Designing a minibinder against ribosomal protein bS6

The target was bS6, a protein of the small ribosomal subunit, from Chloroflexota. The site lay across its β-strands and an adjoining loop, a surface that mixes aliphatic and aromatic side chains with charged ones.

Target sequence: MKNYELVFIVHPDLDENAFKDLVEKVKGWIVEAGGQVTKIDLWGKRRLAYLIRKQREGQYVLMHASMPSSACGVLERNLRFQEPVLRFLLTQQ

Starting minibinder, 67 residues: GLVLELKDGRVRVRPPDPNMSPAAYRRSTRRALARFKRENPHLSPDSPYVRTAERLAAFFAGEPIPQ

Folding the sequences together gives this model.
């Protein structure tokens, strides 16, 4: 078990319910991998430093997680398949 | 603007102003990284803390993420 931080940017037009469902889905992947989410910060919609997939804005989510290092690849693969996720970064703390 | 700091053994990031222009945002990101390095002169360029800060700065600036 190691400490990780996941930051991801979600399409600005994703409605509130779909956004909440996406956040819960990401939490679920961490839990399924034997980890736990220790903090979630919803930073809200913000302008991007440049266009990502034609979007000028994105909804930022920051998560702190404790999970085995073997979970990183699966989590990142799952995130890459989520169409509303514009960009993400997973860092080990 | 974007805040990067070493706190409690981790690189802490806090959100930038929500309405910052793209140019101001990129400038803020560069300043945050420079400040992080200036405030932590004991860290080598190869430190995992410096690498994490560089990756976060690139992420928020929309730049390619270094390894």
């Amino acid at each position: 078990m190691k400490n990780y931080e996941l930051v991801f940017i979600v399409h600005p037009d994703l409605d509130e319910n779909a956004f909440k469902d996406l956040v819960e889905k990401v939490k679920g992947w961490i839990v399924e991998a034997g980890g736990q989410v220790t903090k979630i910060d919803l930073w809200g919609k913000r302008r991007l430093a440049y266009l990502i997939r034609k979007q000028r804005e994105g909804q930022y989510v920051l998560m702190h997680a404790s999970m085995p290092s073997s979970a990183c690849g699966v989590l990142e693969r799952n995130l890459r398949f989520q169409e509303p996720v514009l960009r993400f970064l997973l860092t080990q703390q | 603007g974007l805040v990067l700091e070493l706190k409690d053994g981790r690189v802490r990031v806090r959100p930038p102003d929500p309405n910052m222009s793209p140019a101001a945002y990129r400038r803020s990101t560069r300043r945050a990284l420079a400040r992080f390095k200036r405030e932590n002169p004991h860290l080598s360029p190869d430190s995992p803390y410096v690498r994490t800060a560089e990756r976060l700065a690139a992420f928020f600036a929309g730049e390619p993420i270094p390894q």

Every structure and every verdict on binding here was computed, and nothing was measured.

In the starting model, the binder's second strand and the following loop ran past target W43 and R46. Its first helix met target L48 and A49, and its second lay over the strands around target L89. Each step edited the best design so far and was compared with it.

The first step was D17→P, at a binder loop residue that only grazed target R46. The variant was predicted to bind as well as the starting design, and was not kept. Proline grazed R46 too, so the aspartate's charge seemed to contribute little there.

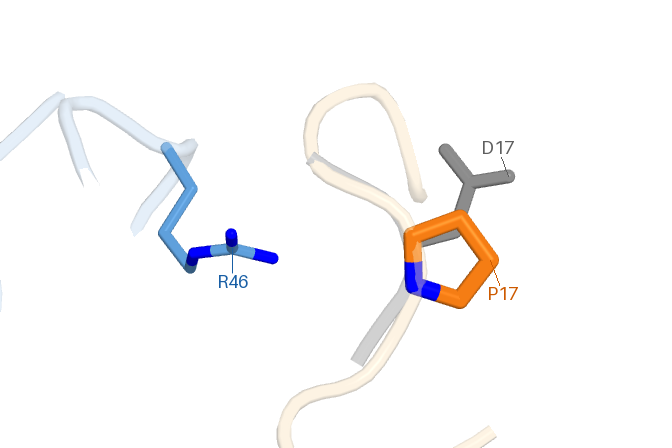
D17→P beside target R46, with the old side chain gray, the new one orange and target residues blue. The close-ups each come from a single predicted structure, whose polar contacts are dashed; only those that persist from model to model count as bonds in the text.

Next came T52→K in the second helix, where threonine rested against target T91. Predicted binding appeared unaffected. Lysine still met T91 and formed a salt bridge with target E5, but binder R10 lost its contacts with target H64 and Q93, and binder V11 its backbone hydrogen bond to Q93. Gain and loss may have cancelled.

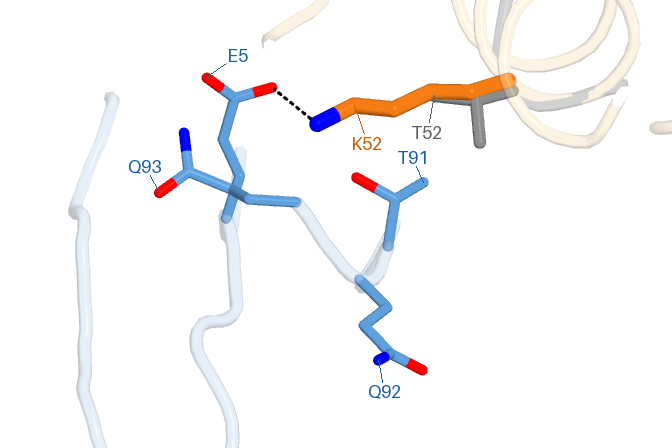
T52→K with target E5, T91, Q92 and Q93.

The following step combined R14→M, L56→I, F60→V and I65→K. Binder R14 had brushed target W43, while L56 lay against target L89, F60 against target W43 and Y60, and I65 against target R87. The complex was predicted to be far less stable, and the binder could not be placed reliably. Shrinking an aromatic side chain or putting lysine beside an arginine could each have hurt, but their effects could not be separated.

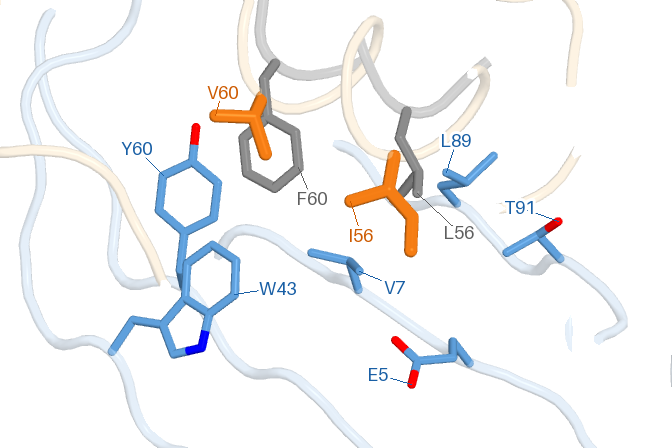
F60→V and L56→I with target W43, Y60 and L89.

R26→Q changed a first-helix arginine that hydrogen bonded to the backbone of target A49. Predicted affinity stood level with that of the best design so far. Glutamine preserved the bond, suggesting that a neutral donor served as well as a charged one.

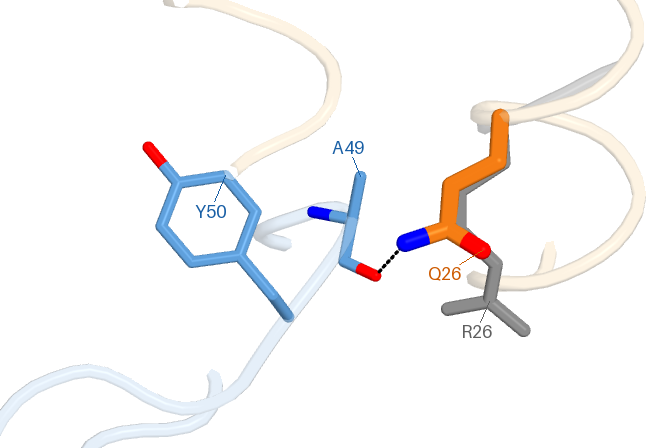
R26→Q with target A49 and Y50.

T52→K was then joined by V3→T, M20→E and E39→R. Binder T52 sat against target T91 and M20 skimmed target R47, while V3 and E39 had no lasting contact. The binder's modelled hold stayed as it was. Lysine again gained the salt bridge to target E5 while binder R10 and V11 lost their contacts, and the other edits added no new ones.

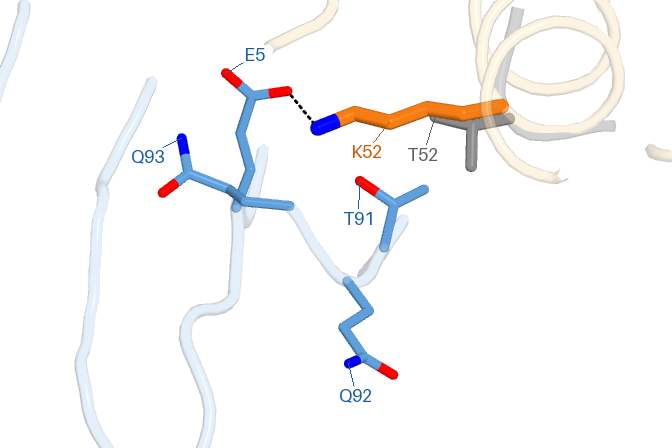
T52→K with target E5, T91, Q92 and Q93.

F60→R replaced just the binder phenylalanine that lay against target W43 and Y60. In the prediction, this variant behaved as a severely compromised binder, with no dependable position on the target. That aromatic patch probably needed a well-fitting nonpolar partner, and a flexible, charged arginine would be costly to bury there.

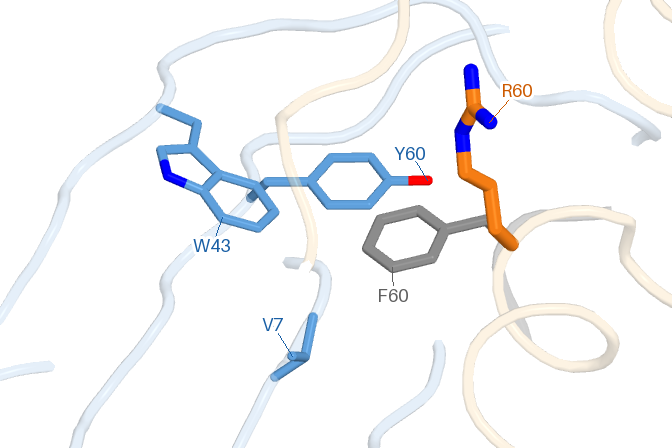
F60→R with target V7, W43 and Y60.

The next step brought P15→N, R55→K, L56→F and F60→W. Binder P15 had sat against target W43 and R46, R55 and L56 against target L89, and F60 against target W43 and Y60. Predicted binding appeared greatly diminished. Tryptophan kept both aromatic partners and the new phenylalanine met target E5 and L89, but the asparagine and lysine made only glancing contact. Binder Y25 also lost target L48, and binder T52 lost target T91. The larger rings may have propped the surfaces apart, though no edit could be blamed individually.

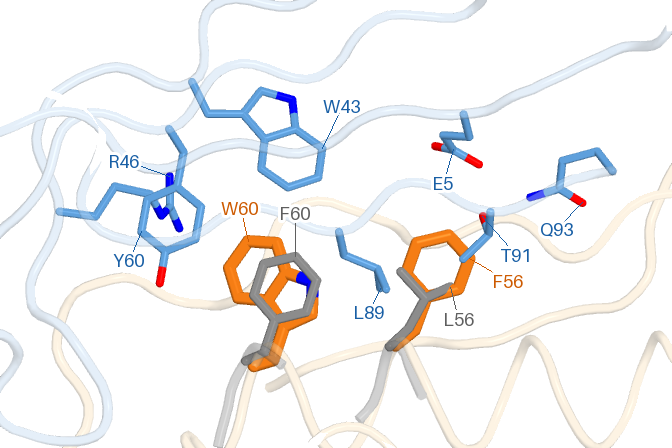
F60→W and L56→F with target E5, W43, Y60 and L89.

R14→M was then made alone, at the second-strand residue that brushed target W43. The complex was expected to be as stable as before. Methionine also only brushed W43. Binder P16 settled against target W43 and R46, and binder R10 lost its hydrogen bond to target H64. This edit was therefore unlikely to explain, by itself, the earlier loss of binding predicted for its group.

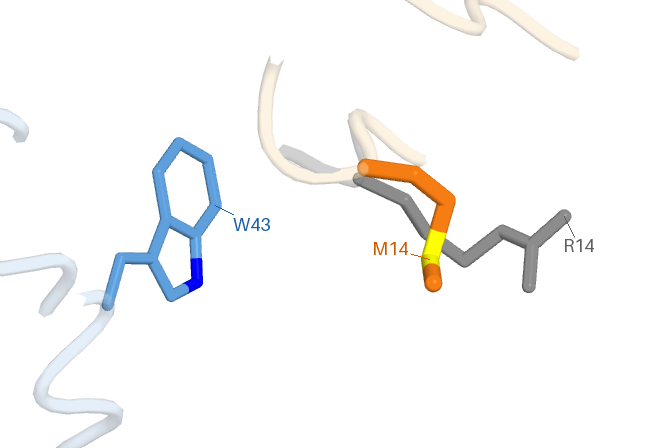
R14→M beside target W43.

N19→Y altered a binder loop residue with no persistent target contact. Computed affinity stood level with that of the best design so far, still the starting one. Tyrosine just reached target R47, apparently too lightly to matter.

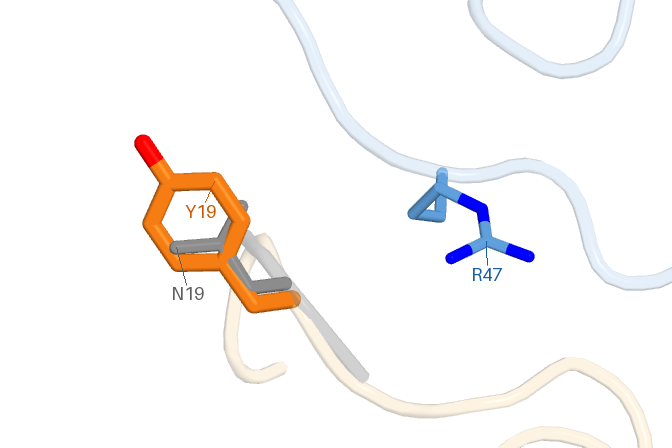
N19→Y beside target R47.

F59→D replaced a second-helix ring nestled among target V7, I9, R87, F88 and L89, at a residue whose backbone also hydrogen bonded to R87. The edit left the predicted hold far looser, and no trustworthy binding arrangement emerged. Aspartate would leave this largely hydrophobic hollow unfilled and put a charge into it, a cost that the nearby arginine apparently could not repay.

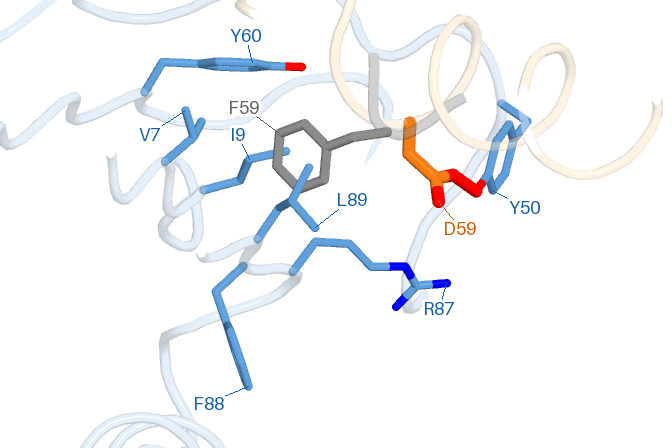
F59→D with target V7, I9, R87, F88 and L89.

Y25→N changed a first-helix tyrosine that leaned on target L48 and A49. The variant was predicted to be an improved binder and became the best design so far. Asparagine kept only the contact with A49, so the contacts did not explain the gain. Perhaps the smaller side chain let the helix sit more comfortably against the target loop.

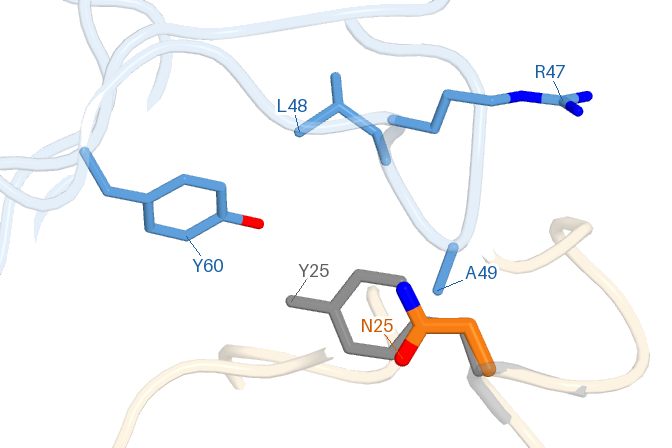
Y25→N with target R47, L48, A49 and Y60.

With Y25→N carried forward, N19→D changed the loop asparagine, which now skimmed target R47. Modelled binding appeared unaffected. Aspartate formed no salt bridge and remained at the fringe, as tyrosine had, suggesting a tolerant position.

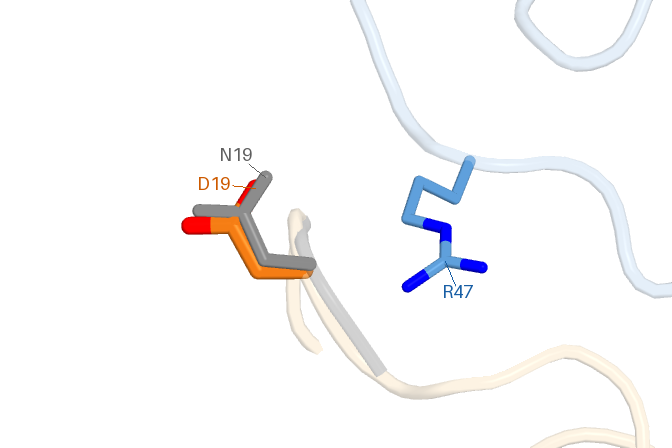
N19→D beside target R47.

T52→K was tried on this new background, where threonine still rested against target T91. The complex was predicted to be as stable as before, and the edit was not retained. Lysine met T91 and paired with target E5, while binder V11 again lost its backbone bond to target Q93, so the same trade seemed to apply.

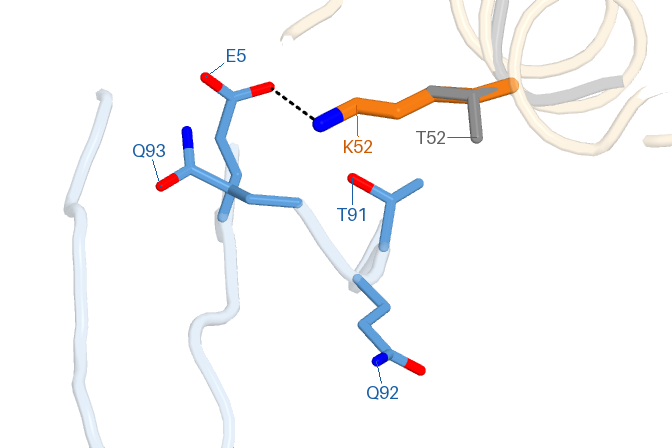
T52→K with target E5, T91, Q92 and Q93.

The next step combined K7→E, E39→R, T52→K and A61→L. Binder K7 and E39 had no sustained target contact, T52 lay against target T91, and A61 grazed target A49 and Y50. Predicted affinity stood above that of the best design so far, and all four edits were carried forward. K52 now hydrogen bonded to T91 as well as pairing with target E5, although the bond from binder V11 to target Q93 was again lost. L61 only grazed Y50, and E7 and R39 made no steady contact. The extra hydrogen bond may have helped, but T52→K alone had been neutral, so the gain could be credited only to the group.

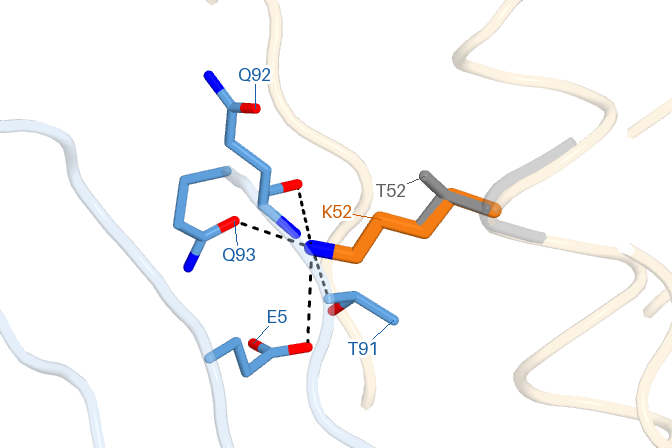
T52→K with target E5, T91, Q92 and Q93.

D17→P then returned, with the aspartate still at the edge of target R46. It left the modelled hold tighter and was kept. Proline touched R46 just as lightly, so its contacts offered no explanation. It may have stiffened the proline-rich loop in a useful shape, but since the same edit had been neutral at the start, any benefit seemed to depend on the intervening changes.

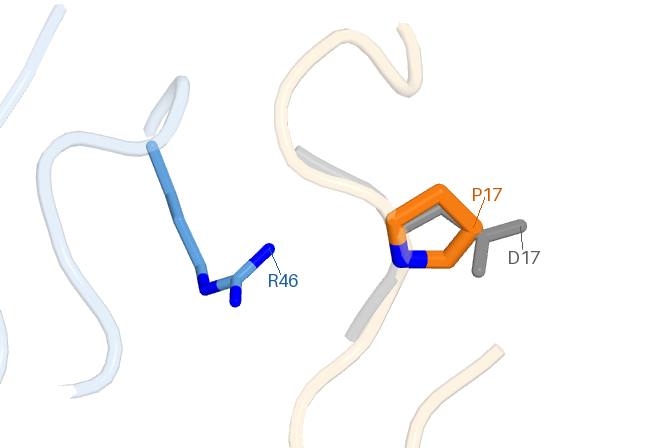
D17→P beside target R46.

R10→Y, V11→S, P18→E and M20→V followed together. By now binder R10 only brushed target N3 and Q93, V11 target E5, and M20 target R47. Binder P18 lay against target R46 and shared a backbone hydrogen bond with R47. The variant was predicted to be a badly compromised binder and was dropped. Glutamate stayed against R46 and formed a salt bridge with it, but the backbone bond disappeared. Tyrosine made no lasting contact, and serine and valine remained peripheral. Binder P16 gained contacts with target W43, R46 and Y60, while P15 lost R46 and K52 lost its hydrogen bond to target T91. The loop may have shifted without its proline, though that edit was never isolated.

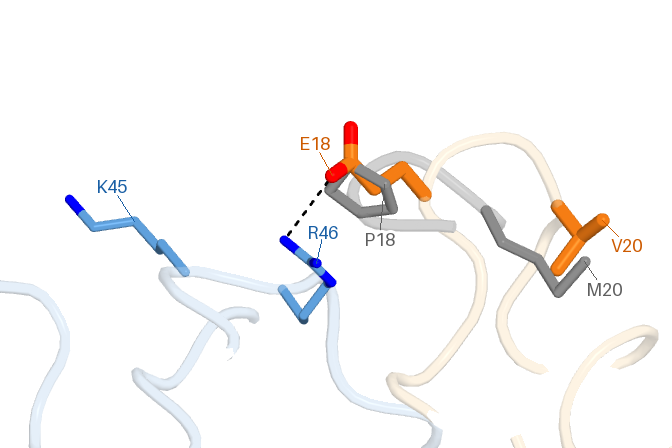
P18→E and M20→V with target K45 and R46.

The best design overall carried K7→E, D17→P, Y25→N, E39→R, T52→K and A61→L. It was predicted to bind far better than the starting design, with a confidently modelled interface.

Final sequence: GLVLELEDGRVRVRPPPPNMSPAANRRSTRRALARFKRRNPHLSPDSPYVRKAERLAAFFLGEPIPQ

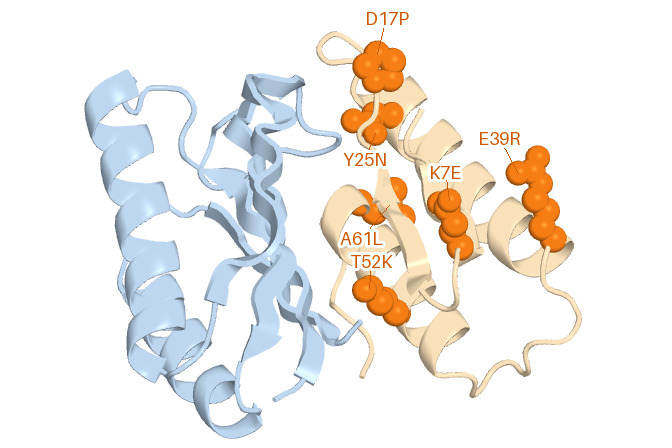
The final complex, with the target pale blue, the binder pale orange and side chains that differ from the start as orange spheres.

For this target, the predictions favored two phenylalanines on the binder's second helix: F59 in the hollow formed by target V7, I9, R87, F88 and L89, and F60 against target W43 and Y60. Around them, binder R55 lay against target L89 and I65 against target R87, while binder A58, F59 and E63 made backbone hydrogen bonds to R87. Along target W43, R46 and R47, they favored binder V13 followed by a loop with prolines at 15 through 18. Near target A49, they preferred asparagine to tyrosine at binder position 25 and accepted either hydrogen bond donor tried at 26. Lysine at binder position 52 suited target E5 and T91, but accompanied a gain only alongside other edits, and binder positions 14 and 19 were tolerant.

The clearest thing to avoid was a charged side chain at binder position 59 or 60. Less certainly, the predictions argued against resizing positions 56 and 60 together or removing the prolines at 15 and 18, changes seen only in groups. A new salt bridge or an added contact was not, by itself, enough to improve predicted binding.